A phenylalanine marks the heart of this site on the VWFA domain of human complement factor B. It sits in a strand whose backbone is open to hydrogen bonding, beside a largely nonpolar surface flanked by helices.

Target sequence: NIYLVLDGSDSIGASNFTGAKKCLVNLIEKVASYGVKPRYGLVTYATYPKIWVKVSEADSSNADWVTKQLNEINYEDHKLKSGTNTKKALQAVYSMMSWPDDVPPEGWNRTRHVIILMTDGLHNMGGDPITVIDEIRDLLYIGKDRKNPREDYLDVYVFGVGPLVNQVNINALASKKDNEQHVFKVKDMENLEDVFYQMI

Starting minibinder, 85 residues: QRLSGVSPNLQRRVTDEVRRLINESAENGGGNTTFDIDDAHARVYERFKGEAKTAEQRRKLRQFIFLALLLLIIDYIVEMIARKI

Modelled complex:
Amino acid sequence: NIYLVLDGSDSIGASNFTGAKKCLVNLIEKVASYGVKPRYGLVTYATYPKIWVKVSEADSSNADWVTKQLNEINYEDHKLKSGTNTKKALQAVYSMMSWPDDVPPEGWNRTRHVIILMTDGLHNMGGDPITVIDEIRDLLYIGKDRKNPREDYLDVYVFGVGPLVNQVNINALASKKDNEQHVFKVKDMENLEDVFYQMI
Amino acid sequence: QRLSGVSPNLQRRVTDEVRRLINESAENGGGNTTFDIDDAHARVYERFKGEAKTAEQRRKLRQFIFLALLLLIIDYIVEMIARKI
């Protein structure tokens, strides 16, 4: 399962939101080129999260359909607030990982989960999102003994986007595994659209 | 073709350097490292800027480096995901 979590708060800005969407579309397309069909979850957030795609939906493994859903999201859809509630966004991911009945689907404990979070790390509401990362680990029985991060069935990748990226916050949320890079940051994605057009 | 204003040979060498930087960061960081795309962009540009003689060539080189960084980071992540399936 791959969970795409995109910060749509005021501090991100429309240009960086659009750039992040294009990066996620490219990621979905690249995964499909390997012939694998993961189930996608798609969440955007500001003061409140919005779930656009649940991993339980029949089309959540259809890369073309998921890309269509992603492309239909507008930065203005979260105009309700200046708030950034990363904790609630991660709680929405947790809810998708929790199967709706008390009976998990067969193989749920062997399912690998990847969270790709695009944010500037300026969460100002709802408390510390790290507590939800811990709850997710508990839910997934990551590593069974929880002593070796490499045995985790969870990877959290964080892209810090924007000129005011809080590196401490994004580092705290990301997975920490030997010889693996989980945190990336960039100030401005403005020019990405022109370059993609020229390459395609 | 040289539609982007950056020759295929230069594109290959820039791509190789970007890939090296991403892999080096993963190998050296051990989980607490942030890959700063802007810093990497500046470092790669400084290495190859002598091959761009005009302002337009330099602009195209900067654009290509930025694209290469983003696309190769995505490739890195996808390869990590695929390796673990």

That residue, target Phe184, meets binder Phe35, Ile73, Tyr76 and Ile77. Binder Phe35 and Ile37 pair their backbones with the strand at target Val183 and Lys185, while the binder's third helix runs across the neighboring surface. All structures and outcomes here are predictions, with no measurement of affinity behind them. Each variant is made from the current lead, initially the starting design, and compared with it.

## Variant 1: Leu71→Val

The calculation is indifferent to Leu71→Val, in the binder's third helix. Leucine rests against target Phe196, whereas the shorter valine loses that contact and only grazes target Asn26 and Lys30. The contact appears dispensable, but removing it gains nothing, so leucine stays.

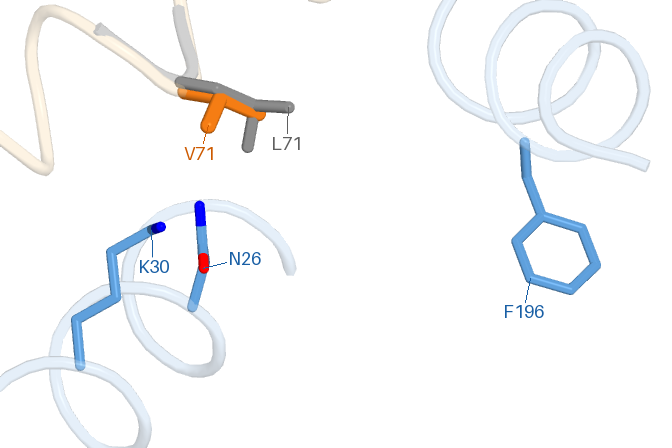
Leu71→Val, with the old side chain gray, the new one orange, and target Asn26, Lys30 and Phe196 blue. Only one of the repeated predictions is pictured each time, with dashes for its possible hydrogen bonds; the description keeps to bonds found in a majority of the models.

## Variant 2: Thr34→Gln/Ile85→Tyr

The loop mutations Thr34→Gln/Ile85→Tyr leave the ranking about where it was and are not kept. Glutamine preserves threonine's hydrogen bond to target Asn171 but gives up the bond to Gln167 and the contact with Lys185. At the binder's C terminus, tyrosine meets target Val36 as isoleucine does, so the larger ring finds no new partner.

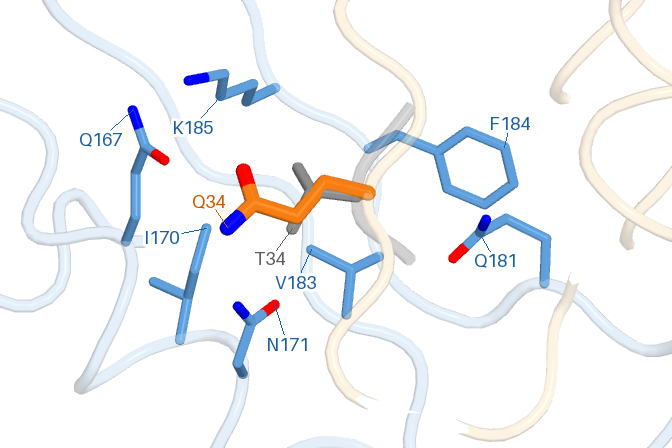
Thr34→Gln among target residues including Gln167, Asn171, Val183 and Lys185.

## Variant 3: Glu79→Thr

Glu79→Thr, in the third helix, comes out level with the current lead and is set aside. Threonine forms a hydrogen bond to target Tyr34, which glutamate only brushes. Losses elsewhere, including the salt bridge from binder Asp75 to target Lys30, may offset the new bond.

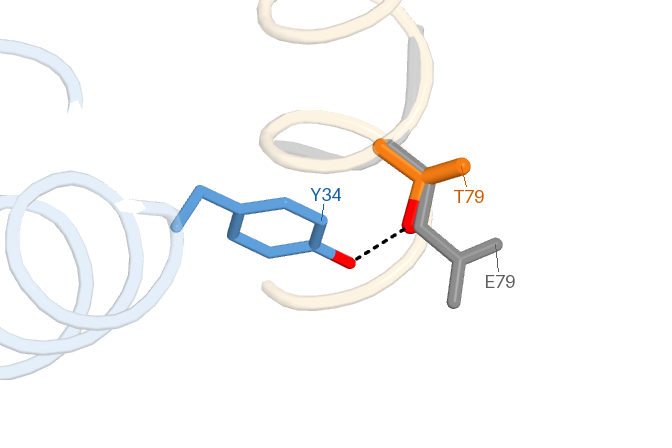
Glu79→Thr beside target Tyr34.

## Variant 4: Ile37→Leu/Ala82→Phe

Ile37→Leu/Ala82→Phe is slightly disfavored by the calculation. In the second helix, leucine retains the backbone bond to target Lys185 and additionally reaches Phe159. In the third, phenylalanine extends alanine's contact with target Tyr34 to Val31 and Val36. However, binder Phe66, Leu71 and Ile73 part from target Met189, Phe196 and Phe159, respectively. The local gains may come at the expense of the long helix's fit, though neither mutation can be blamed alone.

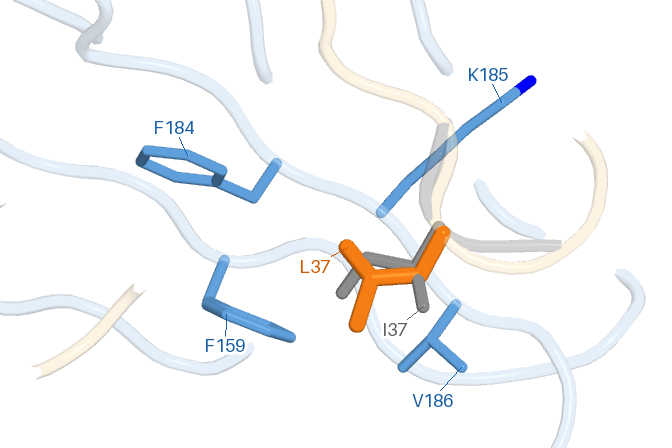
Ile37→Leu with target Phe159, Phe184, Lys185 and Val186.

## Variant 5: Ile37→Gln

The calculation slightly disfavors Ile37→Gln. Glutamine maintains the backbone pairing and adds a hydrogen bond to the backbone of target Lys187. Meanwhile, binder Asp38 loses its own bond to that residue and its contact with target Val186, and isoleucine's packing against Lys185 disappears. The polar side chain seems to exchange one hydrogen bond for another while sacrificing packing.

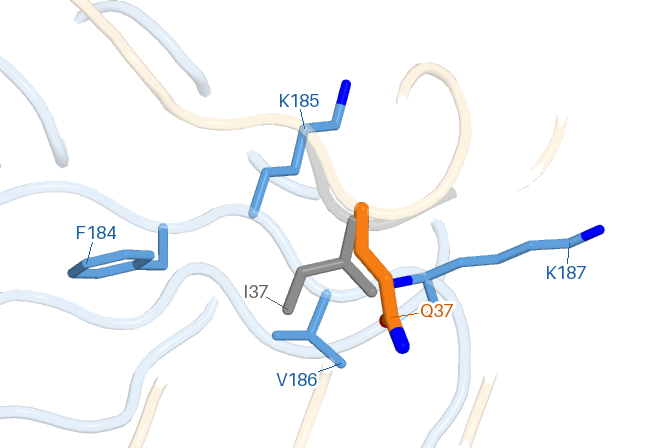
Ile37→Gln along target Phe184, Lys185, Val186 and Lys187.

## Variant 6: Gln1→Leu/Ser4→Arg

Gln1→Leu/Ser4→Arg makes no appreciable difference, and the starting design remains the current lead. Neither original residue of this N-terminal loop engages the target consistently. Leucine now lies against target Met199 and arginine skims Gln198, but such contacts may be worth little on a tail that is probably mobile.

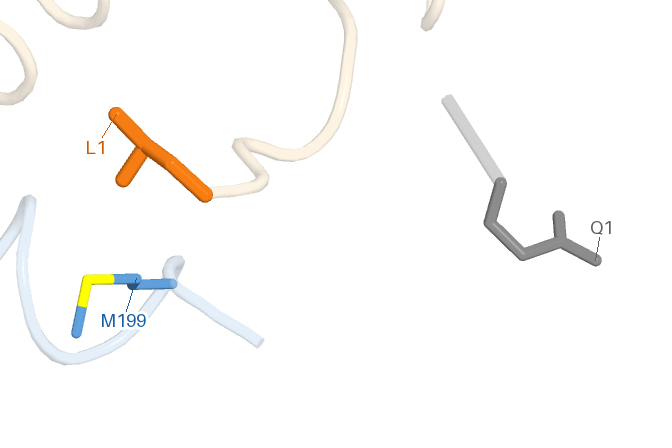
Gln1→Leu near target Met199, with the old binder superimposed on the new pose.

## Variant 7: Leu3→Phe

Leu3→Phe is favored by the calculation and gives a new current lead. Leucine has no consistent partner at this position in the N-terminal loop, whereas phenylalanine settles against target Gln198. A flat, rigid ring can cover a glutamine side chain, and it plausibly helps seat the tail against the target's last helix.

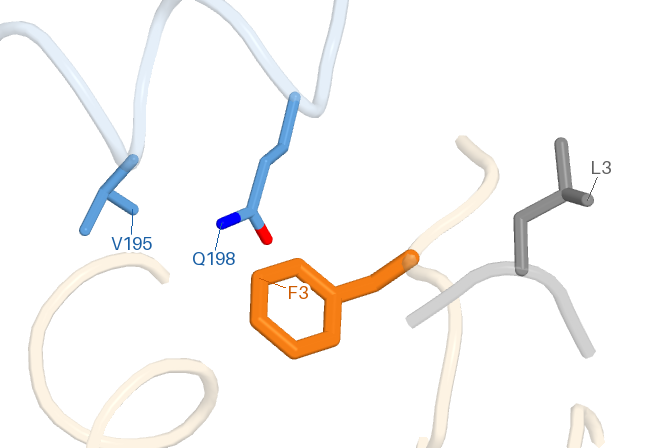
Leu3→Phe near target Val195 and Gln198, with the old binder overlaid on the new pose.

## Variant 8: Gln1→Ala/Glu27→Asp

The calculation disfavors Gln1→Ala/Glu27→Asp. In the current lead, binder Gln1 now contacts target Met199; alanine loses this and merely grazes Ile200. In the first helix, either acidic residue only brushes target Asn179. Binder Asp75 also loses packing against target Lys30, although binder Lys60 and Gln63 gain hydrogen bonds to target Gln198. The lost packing may matter more, but these mixed changes do not establish a cause.

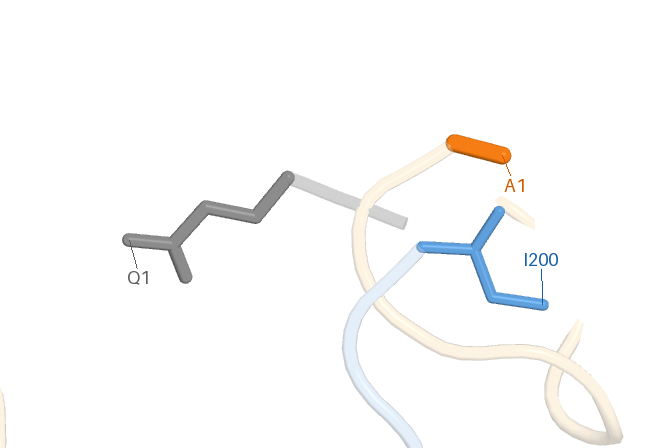
Gln1→Ala near target Ile200, with the old binder superimposed on the new pose.

## Variant 9: Leu70→Ile/Ile85→Gln

The pair Leu70→Ile/Ile85→Gln is favored, and both mutations join Phe3 in the current lead. Their partners are unchanged: position 70, in the third helix, meets target Leu192, and position 85 meets target Val36. Elsewhere, binder Lys60 gains a hydrogen bond to target Gln198, while binder Phe66 leaves target Val186. Isoleucine's branching may fit better, or a polar residue may suit the chain end, but the contacts offer no clear explanation.

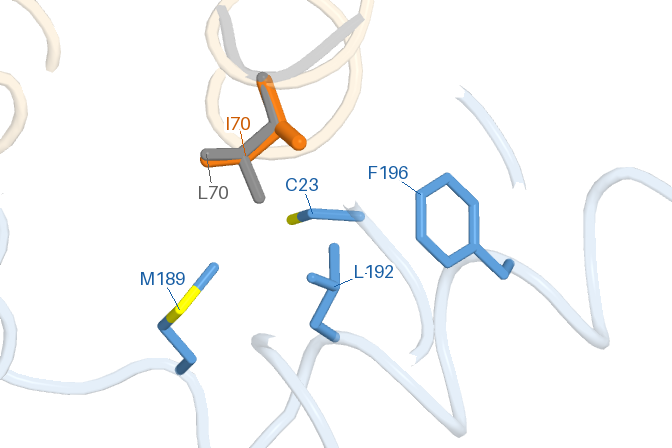
Leu70→Ile among target Cys23, Met189, Leu192 and Phe196.

## Variant 10: Thr34→Met/Ile74→Asn

The calculation favors Thr34→Met/Ile74→Asn, and both are carried forward. In the binder loop, methionine surrenders threonine's hydrogen bonds to target Gln167 and Asn171 but adds nonpolar contact with Ile170.

In the third helix, isoleucine lies against target Cys23, Asn26, Leu27 and Lys30. Asparagine still touches the latter two and forms hydrogen bonds to Asn26 and the backbone of Cys23. Binder Ile70 also reaches target Cys23, and binder Glu79 bonds to target Tyr34. A small amide seems to satisfy polar groups that isoleucine can only cover, although this variant does not divide the credit between the mutations.

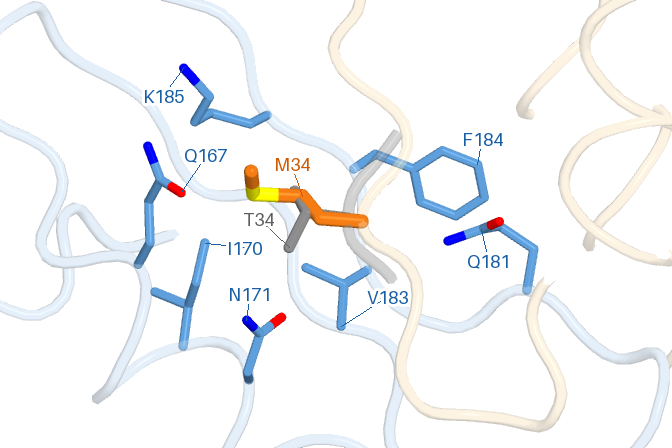
Thr34→Met among target residues including Gln167, Ile170, Asn171, Val183 and Lys185.

## Variant 11: Arg2→Tyr/Lys60→Gln

With Arg2→Tyr/Lys60→Gln, the result is essentially a tie, and the current lead stands. Where arginine only skims target Gln198, Met199 and Ile200, tyrosine lies against them and bonds to the backbone of the latter two. In the third helix, glutamine loses lysine's hydrogen bond to target Gln198. The effects may cancel, or both may be small.

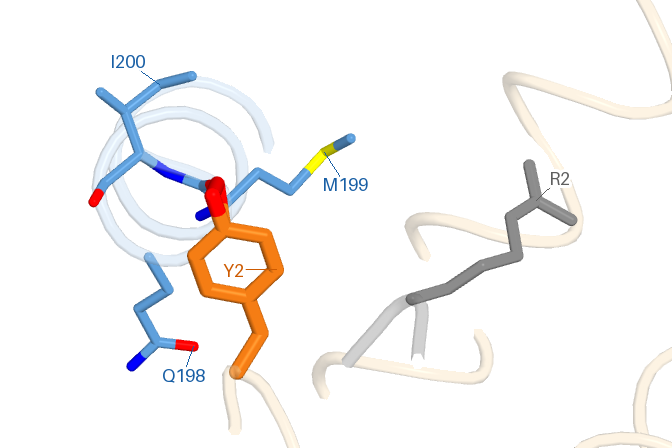
Arg2→Tyr beside target Gln198, Met199 and Ile200, with the old binder overlaid on the new pose.

## Variant 12: Arg2→Asn

Arg2→Asn is neither favored nor disfavored, so arginine stays. Both side chains make only glancing contact with target Gln198, Met199 and Ile200. This suggests that neither arginine's length nor its charge contributes much here.

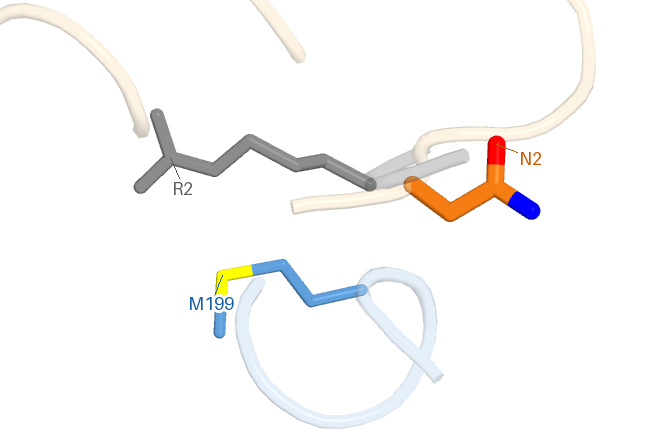
Arg2→Asn near target Met199.

## Variant 13: Asn74→His

Asn74→His is disfavored by the calculation. Histidine occupies the same patch and keeps a hydrogen bond to target Asn26, but loses the one to the backbone of Cys23. Nearby, binder Ile70 separates from target Cys23 and Leu192. The ring is probably too bulky to reproduce the amide's geometry without disturbing the adjacent helical turn.

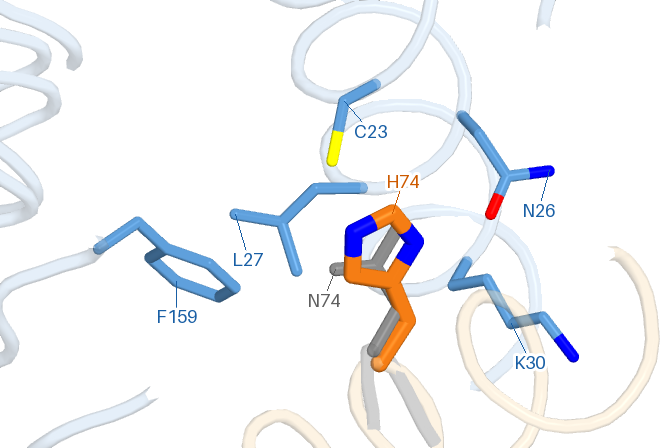
Asn74→His among target Cys23, Asn26, Leu27, Lys30 and Phe159.

## Variant 14: Arg2→His/Asn74→Ile

The calculation disfavors Arg2→His/Asn74→Ile. The binder's tail gains backbone hydrogen bonds, from His2 to target Ile200 and from Ser4 to target Gln198. The restored isoleucine, however, cannot make asparagine's bonds to target Cys23 and Asn26, and the contacts that binder Ile70 and Glu79 acquire in variant 10 vanish. Since the other variants at position 2 are neutral, losing asparagine is the likelier cause, though it is not isolated.

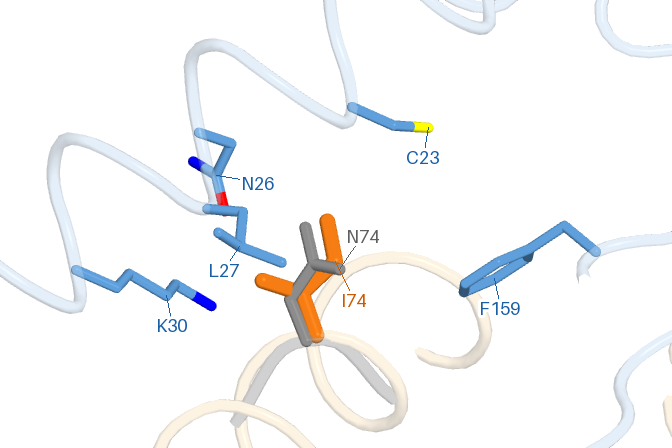
Asn74→Ile among target Cys23, Asn26, Leu27, Lys30 and Phe159.

## What the site asks of a binder

The best design of the series is variant 10, which carries Leu3→Phe/Thr34→Met/Leu70→Ile/Ile74→Asn/Ile85→Gln. The calculation favors it over the start by a large margin and models its interface with confidence.

Final sequence: QRFSGVSPNLQRRVTDEVRRLINESAENGGGNTMFDIDDAHARVYERFKGEAKTAEQRRKLRQFIFLALILLINDYIVEMIARKQ

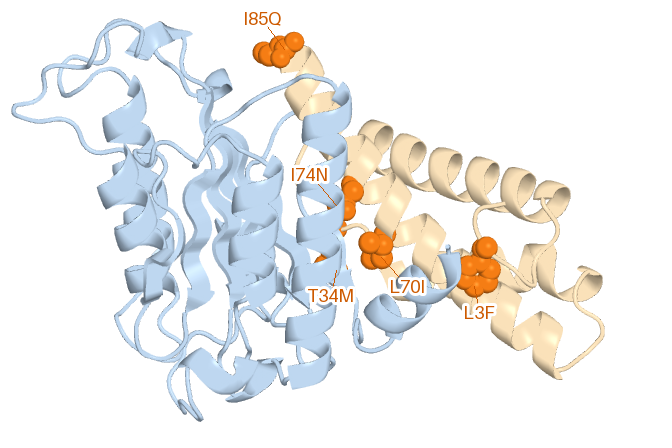
The final complex, with the target pale blue, the binder pale orange, and side chains that differ from the start as orange spheres.

The predictions favor a binder that pairs with the target's exposed strand and lays a mostly nonpolar helical face beside it. Binder Phe35 and Ile37 supply the backbone pairing. Binder Phe66, Leu67 and Ile70 cover the region of target Leu192 and Phe196, while binder Ile73, Tyr76 and Ile77 gather around target Phe184. Binder Asp36, Asp75 and Lys84 add salt bridges. Most of these positions are never varied, so their roles rest on modelled contacts alone.

The clearest predicted preference is for a small amide at binder position 74, able to bond to target Asn26 and the backbone of Cys23. An aromatic ring at position 3 is favored on its own. Methionine at 34, isoleucine at 70 and glutamine at 85 are supported only as members of pairs.

The predictions argue against histidine at 74, probably against isoleucine there, and mildly against glutamine at 37 or leucine at 37 combined with phenylalanine at 82. Extra contacts from binder positions 1 and 2 bring no evident advantage, and contacts added elsewhere seem to help little when the long helix loses packing in exchange.